The starting design is a 63-residue minibinder that rests its second and third helices, along with the loop before the second, against the C-terminal domain of a Treponema FliG flagellar motor switch protein. Nothing here is measured in a lab: the structures are predicted, and each effect is judged by a computed score.

Target: MKNAMTFDDIYLLKDSAVKLVLKKIDVMDLEYALMEATAEVKDAFFRNMSKCAEQMITEDMQYNTDVSCKDSFEAQQKILDTIFGLEKSGKIRLPEK

Starting design: MSEEKKEKLREAIRRIASKLFRNGKKQTEVYNEFDDLEKYLDNEEELKEFLQLIREVIAEIKQ

Folding the sequences together gives this model.
């Protein structure tokens, strides 16, 4: 089994895969995870949602003044677990490395 | 924006969000359905009010 991707590797996913991930995750987990995300990972999620959705999430992130790094990394792990579940069920393909 | 316009937008948001949540859609999927309503907004202040209406209605639905 190849070594699992990290959250920072999400920008390598196809847009279709990111859209499936978005259908499976809670918006709070996304908001918390993106607090500690790279610019390219944020772009991968935001380009796969509507302008309204991006605006709502971006504003919520500005209001989330109490989110710790621990909360963010826990949310990132929940999203990664969702990605691995989708790959295991054959719905998405992970990038190689 | 006028209270009449706010109420019309609130009712549209509620109808859309309730239907989608009832069908098991996630909140990001619900947000994706509101782009068509943004065209009725006249300026940035109305946009900010619209986003707040969305928050209020979704909180109402989820309580």
């Amino acid at each position: 089994m190849k070594n699992a991707m990290t959250f920072d590797d999400i920008y390598l996913l196809k847009d279709s895969a990111v859209k499936l991930v978005l259908k499976k995750i809670d918006v709070m987990d996304l908001e918390y995870a993106l607090m500690e995300a790279t610019a390219e990972v944020k772009d991968a999620f935001f380009r796969n949602m509507s302008k309204c959705a991006e605006q709502m999430i971006t504003e919520d992130m500005q209001y989330n003044t109490d989110v710790s790094c621990k909360d963010s990394f826990e949310a990132q792990q929940k999203i990664l677990d969702t990605i691995f579940g989708l790959e295991k069920s054959g719905k998405i393909r992970l990038p190689e490395k | 924006m006028s209270e009449e316009k706010k109420e019309k937008l609130r009712e549209a948001i509620r109808r859309i969000a309730s239907k989608l949540f009832r069908n098991g859609k996630k909140q990001t999927e619900v947000y994706n359905e509101f782009d068509d309503l943004e065209k009725y907004l006249d300026n940035e202040e109305e946009l900010k009010e619209f986003l707040q209406l969305i928050r209020e209605v979704i909180a109402e639905i989820k309580q």

The binder's loop and second helix meet two stretches of the target, Leu22 to Val27 and Ser50 to Met56. Its third helix covers target Met56 and reaches the acidic pair Glu59 and Asp60. Each variant is made from the best design so far, called the parent, and compared with it.

## E29D

Binder Glu29 lies against target Lys23. Can a shorter acid do the same job?

The variant is predicted to bind far worse and has no reliable pose. Since the charge is unchanged, reach may be what matters.

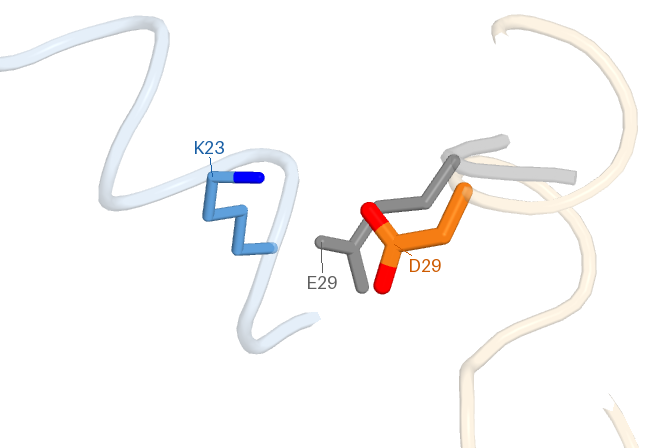
E29D beside target Lys23, with the old side chain gray, the new one orange and the target blue. Throughout, dashed lines are the polar contacts of just the one model drawn; a bond that most other predictions lack is treated as absent in the text.

## R55G

Binder Arg55 rests on target Met56 and forms salt bridges with Glu59 and Asp60. What happens with glycine here?

Predicted binding is much worse, and the binder cannot be placed with confidence. Losing both packing and charge pairing is the likely cause, and glycine may also loosen the helix.

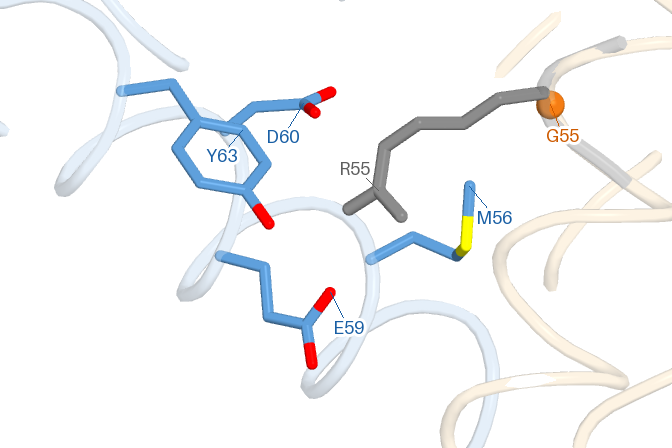
R55G laid onto the parent's pose, with target Met56, Glu59 and Asp60.

## D35S

Binder Asp35 hydrogen-bonds to the backbone of target Cys52. How does serine, also polar, compare?

It is inferior by the score, and its pose is uncertain. A short, neutral hydroxyl probably holds that backbone less well than a carboxylate.

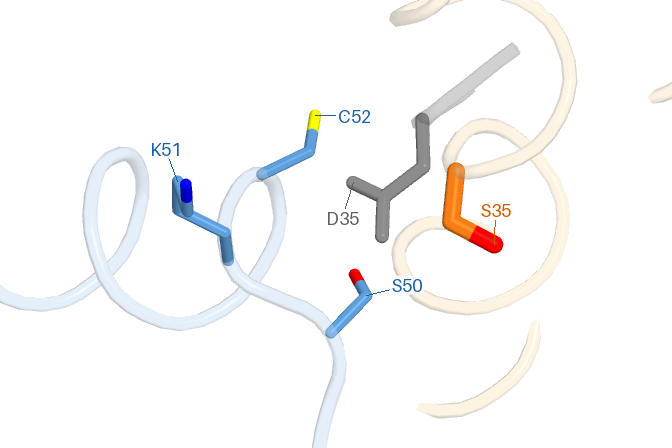
D35S near target Ser50, Lys51 and Cys52.

## E29Y

What if an aromatic ring replaces binder Glu29 against target Lys23?

The variant is predicted to bind worse, though the drop is smaller than with aspartate. No dependable pose emerges, but tyrosine may preserve some reach while giving up the charge.

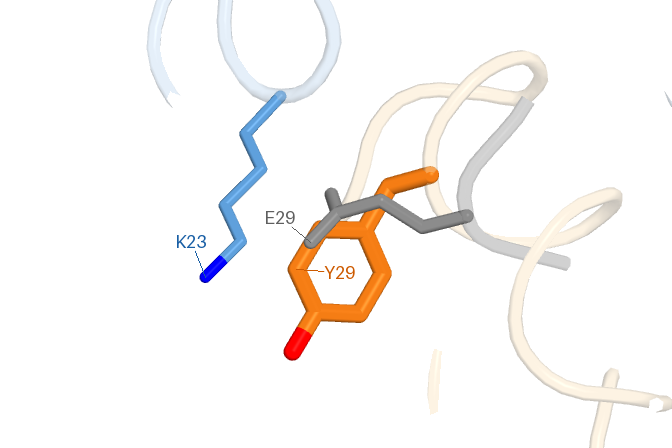
E29Y next to target Lys23.

## T28W and I54L

Binder Thr28 hydrogen-bonds to the backbone of target Leu22 and touches Val27, while binder Ile54 sits on target Met56. How do tryptophan and leucine fare in their places?

The pair is far inferior by the score, with no trustworthy placement. Tryptophan may be too bulky, but the two effects cannot be separated.

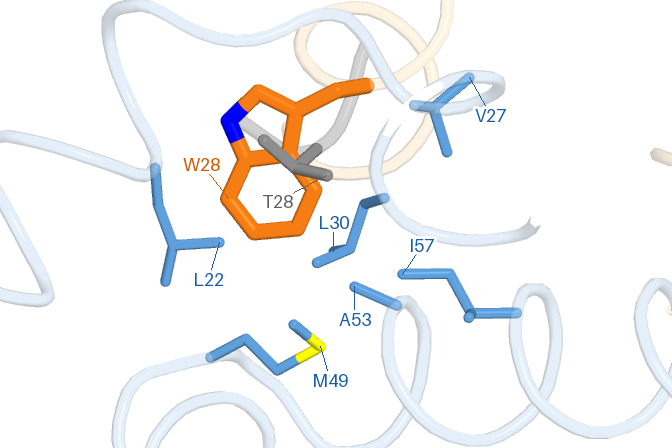
T28W among target Leu22, Val27, Leu30 and Met49.

## E29L

Could leucine take over from binder Glu29 by lying along the hydrocarbon stem of target Lys23?

This variant is predicted to bind much worse, and its contacts are unresolved. Together, the substitutions here suggest that glutamate's length and charge both count.

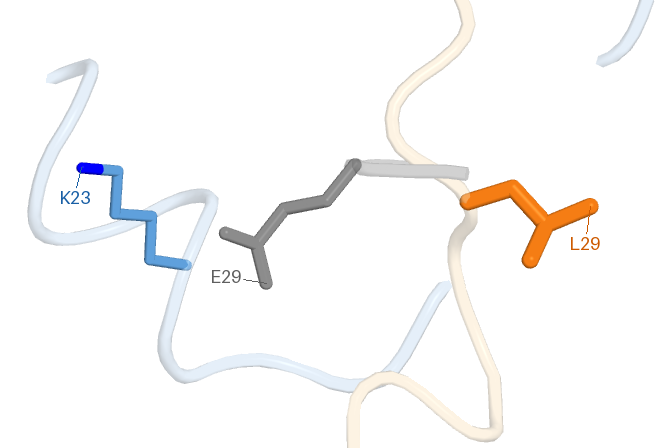
E29L laid onto the parent's pose, beside target Lys23.

## N32V and L51E

Binder Asn32 hydrogen-bonds to both the backbone and side chain of target Ser50, and binder Leu51 leans on target Met56. What follows when they become valine and glutamate?

Predicted binding is far worse, leaving no clear pose. Valine's side chain cannot hydrogen-bond, and glutamate may repel target Glu59; either could be responsible.

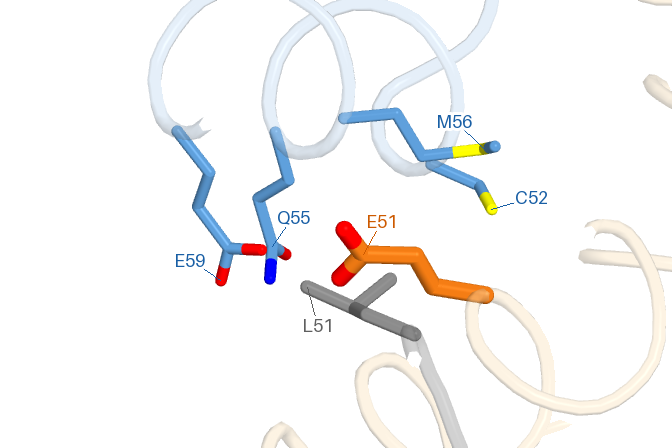
L51E near target Gln55, Met56 and Glu59.

## N32I

And if only binder Asn32, the partner of target Ser50, changes, this time to isoleucine?

The variant is far inferior by the score and cannot be reliably positioned. This spot appears to need asparagine's hydrogen bonds.

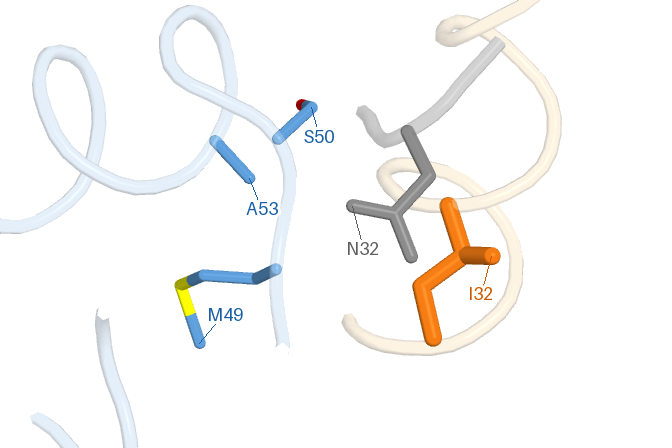
N32I with target Met49, Ser50 and Ala53.

## R55I

Binder Arg55 contacts target Met56 as well as Glu59 and Asp60. Would hydrophobic isoleucine suit that setting?

It is predicted to bind far worse, with the pose in doubt. Isoleucine shares glycine's lack of charge, which points to the salt bridges as the important loss.

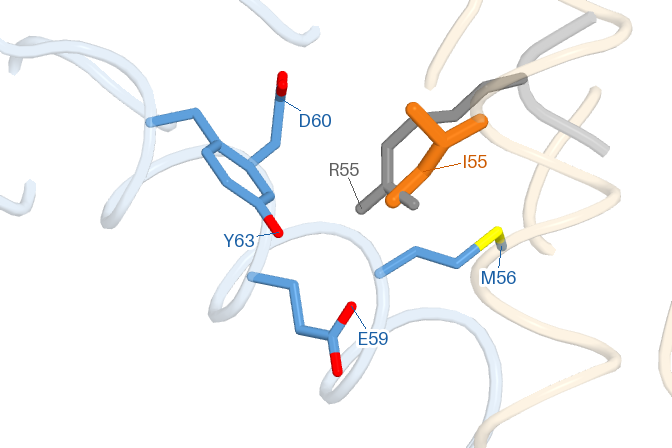
R55I facing target Met56, Glu59 and Asp60.

## L51R

Binder Leu51 makes a hydrophobic contact with target Met56. What does a long, charged arginine do there?

The variant is predicted to bind far better and replaces the starting design as the parent. Arg51 lies along target Gln55, Met56 and Glu59 and forms a salt bridge with Glu59. Its stem seems to do leucine's job while its tip adds a complementary charge.

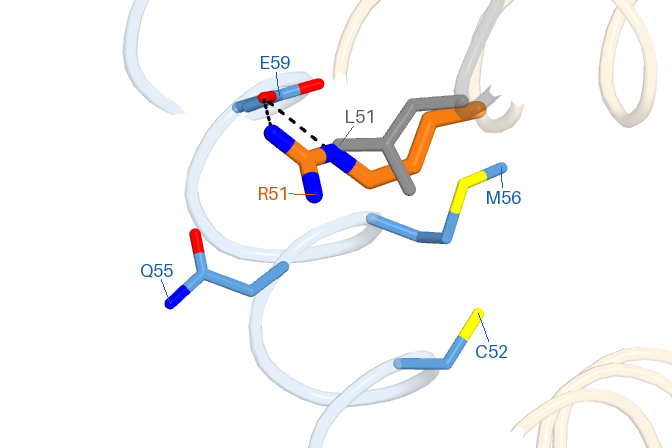
L51R alongside target Gln55, Met56 and Glu59.

## E29K and R55H

Binder Glu29 meets target Lys23, and binder Arg55 spans target Met56, Glu59 and Asp60. What comes of lysine at the first position and histidine at the second?

The result is far inferior by the score, and the binder sits differently. Lys29 finds no lasting partner, while His55 touches and hydrogen-bonds to target Glu59 alone. Repulsion from target Lys23 and the lost salt bridges may both contribute.

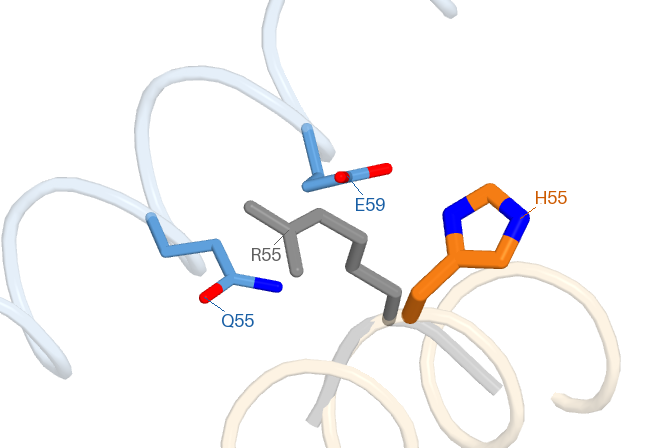
R55H with target Gln55 and Glu59, the parent laid onto the new pose.

## K26N

In the parent's loop, Lys26 rests against target Lys24 and Ile25 and forms a salt bridge with Asp26. Is a small, neutral amide a good trade?

The variant is superior by the score and becomes the parent. Asn26 hydrogen-bonds to the backbone of target Leu22, Lys23 and Ile25, which probably anchors the loop more firmly than a flexible lysine does.

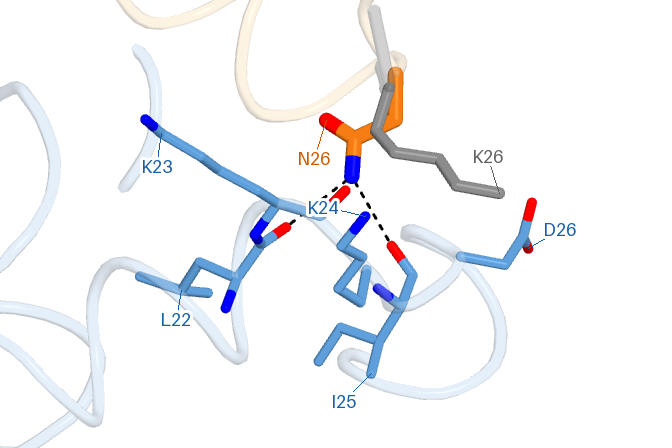
K26N beside the target stretch from Leu22 to Asp26.

## D35S in the current parent

Binder Asp35 now hydrogen-bonds to the backbone of target Lys51 as well as Cys52. How does serine fare in this setting?

It is predicted to bind far worse. Ser35 bonds to target Ser50 instead, and binder Glu38 comes to rest on target Cys52. Apparently neither contact makes up for the carboxylate's grip on the start of that target helix.

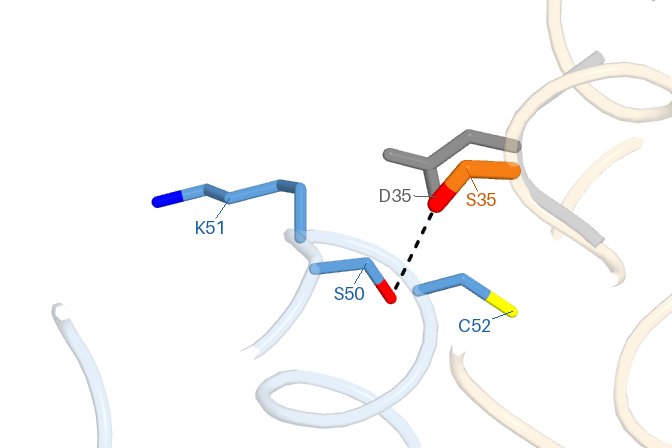
D35S with target Ser50, Lys51 and Cys52.

## N26G and Y31L

Binder Asn26 holds the backbone of target Leu22, Lys23 and Ile25, while binder Tyr31 covers target Ala53 and Met56. What if they shrink to glycine and leucine?

By the score, the variant is far inferior. Gly26 only grazes target Lys23. Leu31 keeps tyrosine's partners, reaches target Val27 and bonds through its backbone to Ser50, and binder Thr28 gains a bond to the backbone of target Leu22. The lost Asn26 bonds are a plausible cause, though neither substitution is tested alone.

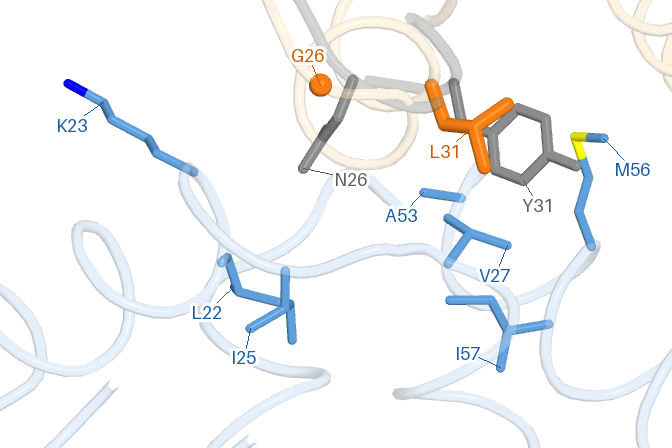
Y31L and N26G with target Leu22, Lys23, Ile25, Val27, Ala53 and Met56.

## T28I and L47G

In the parent, Thr28 only brushes target Leu22, Val27, Met49, Ala53 and Ile57, and binder Leu47 has no consistent target contact. What do isoleucine and glycine bring?

The pair is predicted to bind better, and both substitutions carry forward. Ile28 nestles against target Leu22, Ile25 and Val27, while Gly47 still has no regular partner. Elsewhere, the backbone of binder Tyr31 bonds to target Ser50, binder Phe34 meets target Cys52, and binder Arg51 hydrogen-bonds to target Gln55. Better filling of the hydrophobic patch may explain the gain, but a contribution from L47G cannot be excluded.

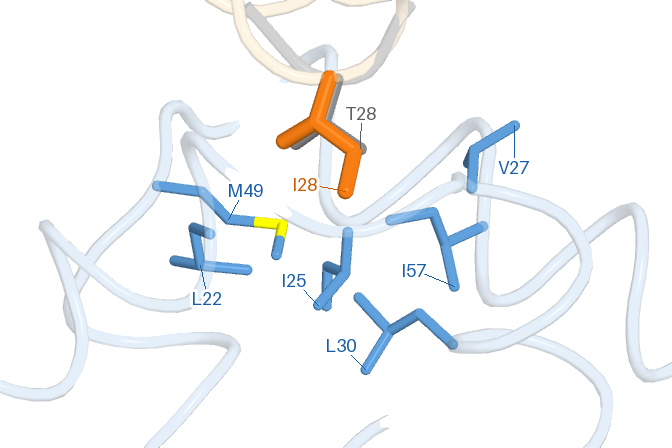
T28I amid target Leu22, Ile25, Val27 and Leu30.

## N32A and R55K

Binder Asn32 touches target Met49 and hydrogen-bonds to Ser50, while binder Arg55 lies on target Met56 and pairs with Glu59 and Asp60. Can alanine and lysine stand in?

The variant is inferior by the score, so the parent stays. Ala32 scarcely reaches target Ser50, and Lys55 keeps target Met56 and Asp60 but loses Glu59. Binder Tyr31 gains target Cys52, yet binder Asn26 loses its bond to target Lys23, and binder Ile28 leaves target Leu22 and Ile25. Either substitution could be behind this loosening.

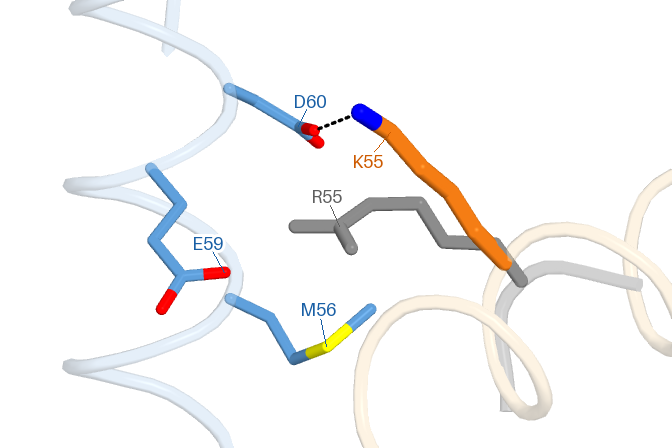
R55K opposite target Met56, Glu59 and Asp60.

## What the target asks of a binder

The best design carries K26N, T28I, L47G and L51R. Its interface is modelled with confidence, and it is predicted to bind far better than the starting design.

Final design: MSEEKKEKLREAIRRIASKLFRNGKNQIEVYNEFDDLEKYLDNEEEGKEFRQLIREVIAEIKQ

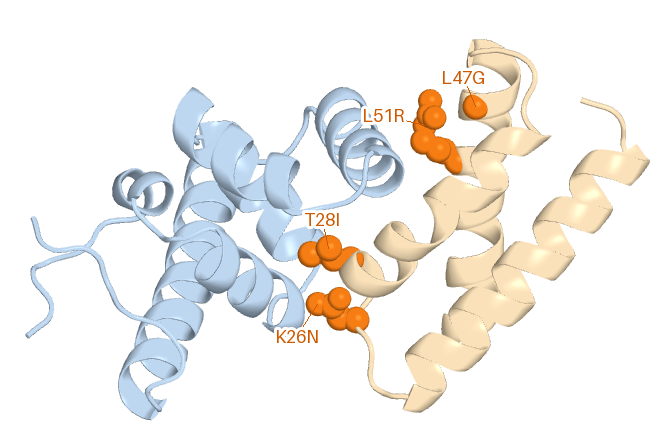
The whole final complex, with the target pale blue, the binder pale orange and the side chains that differ from the start as orange spheres.

On the binder's third helix, the predictions favor arginine at positions 51 and 55. Their stems join binder Ile54 around target Met56, and their tips meet the acidic patch of target Glu59 and Asp60. Where the target exposes its backbone, the preference is for hydrogen-bonding side chains: binder Asn26, Asn32 and Asp35. Glutamate is the best residue tried at binder position 29, beside target Lys23. Isoleucine at binder position 28 and tyrosine at 31 appear to suit the hydrophobic surfaces, though that evidence comes only from paired substitutions.

The predictions argue against removing the binder's charge at 55, shortening or neutralizing the acid at 29, placing a branched hydrophobic residue at 32, or using serine at 35. Less certainly, they also disfavor glycine at 26, a very bulky residue at 28 and an acid at 51.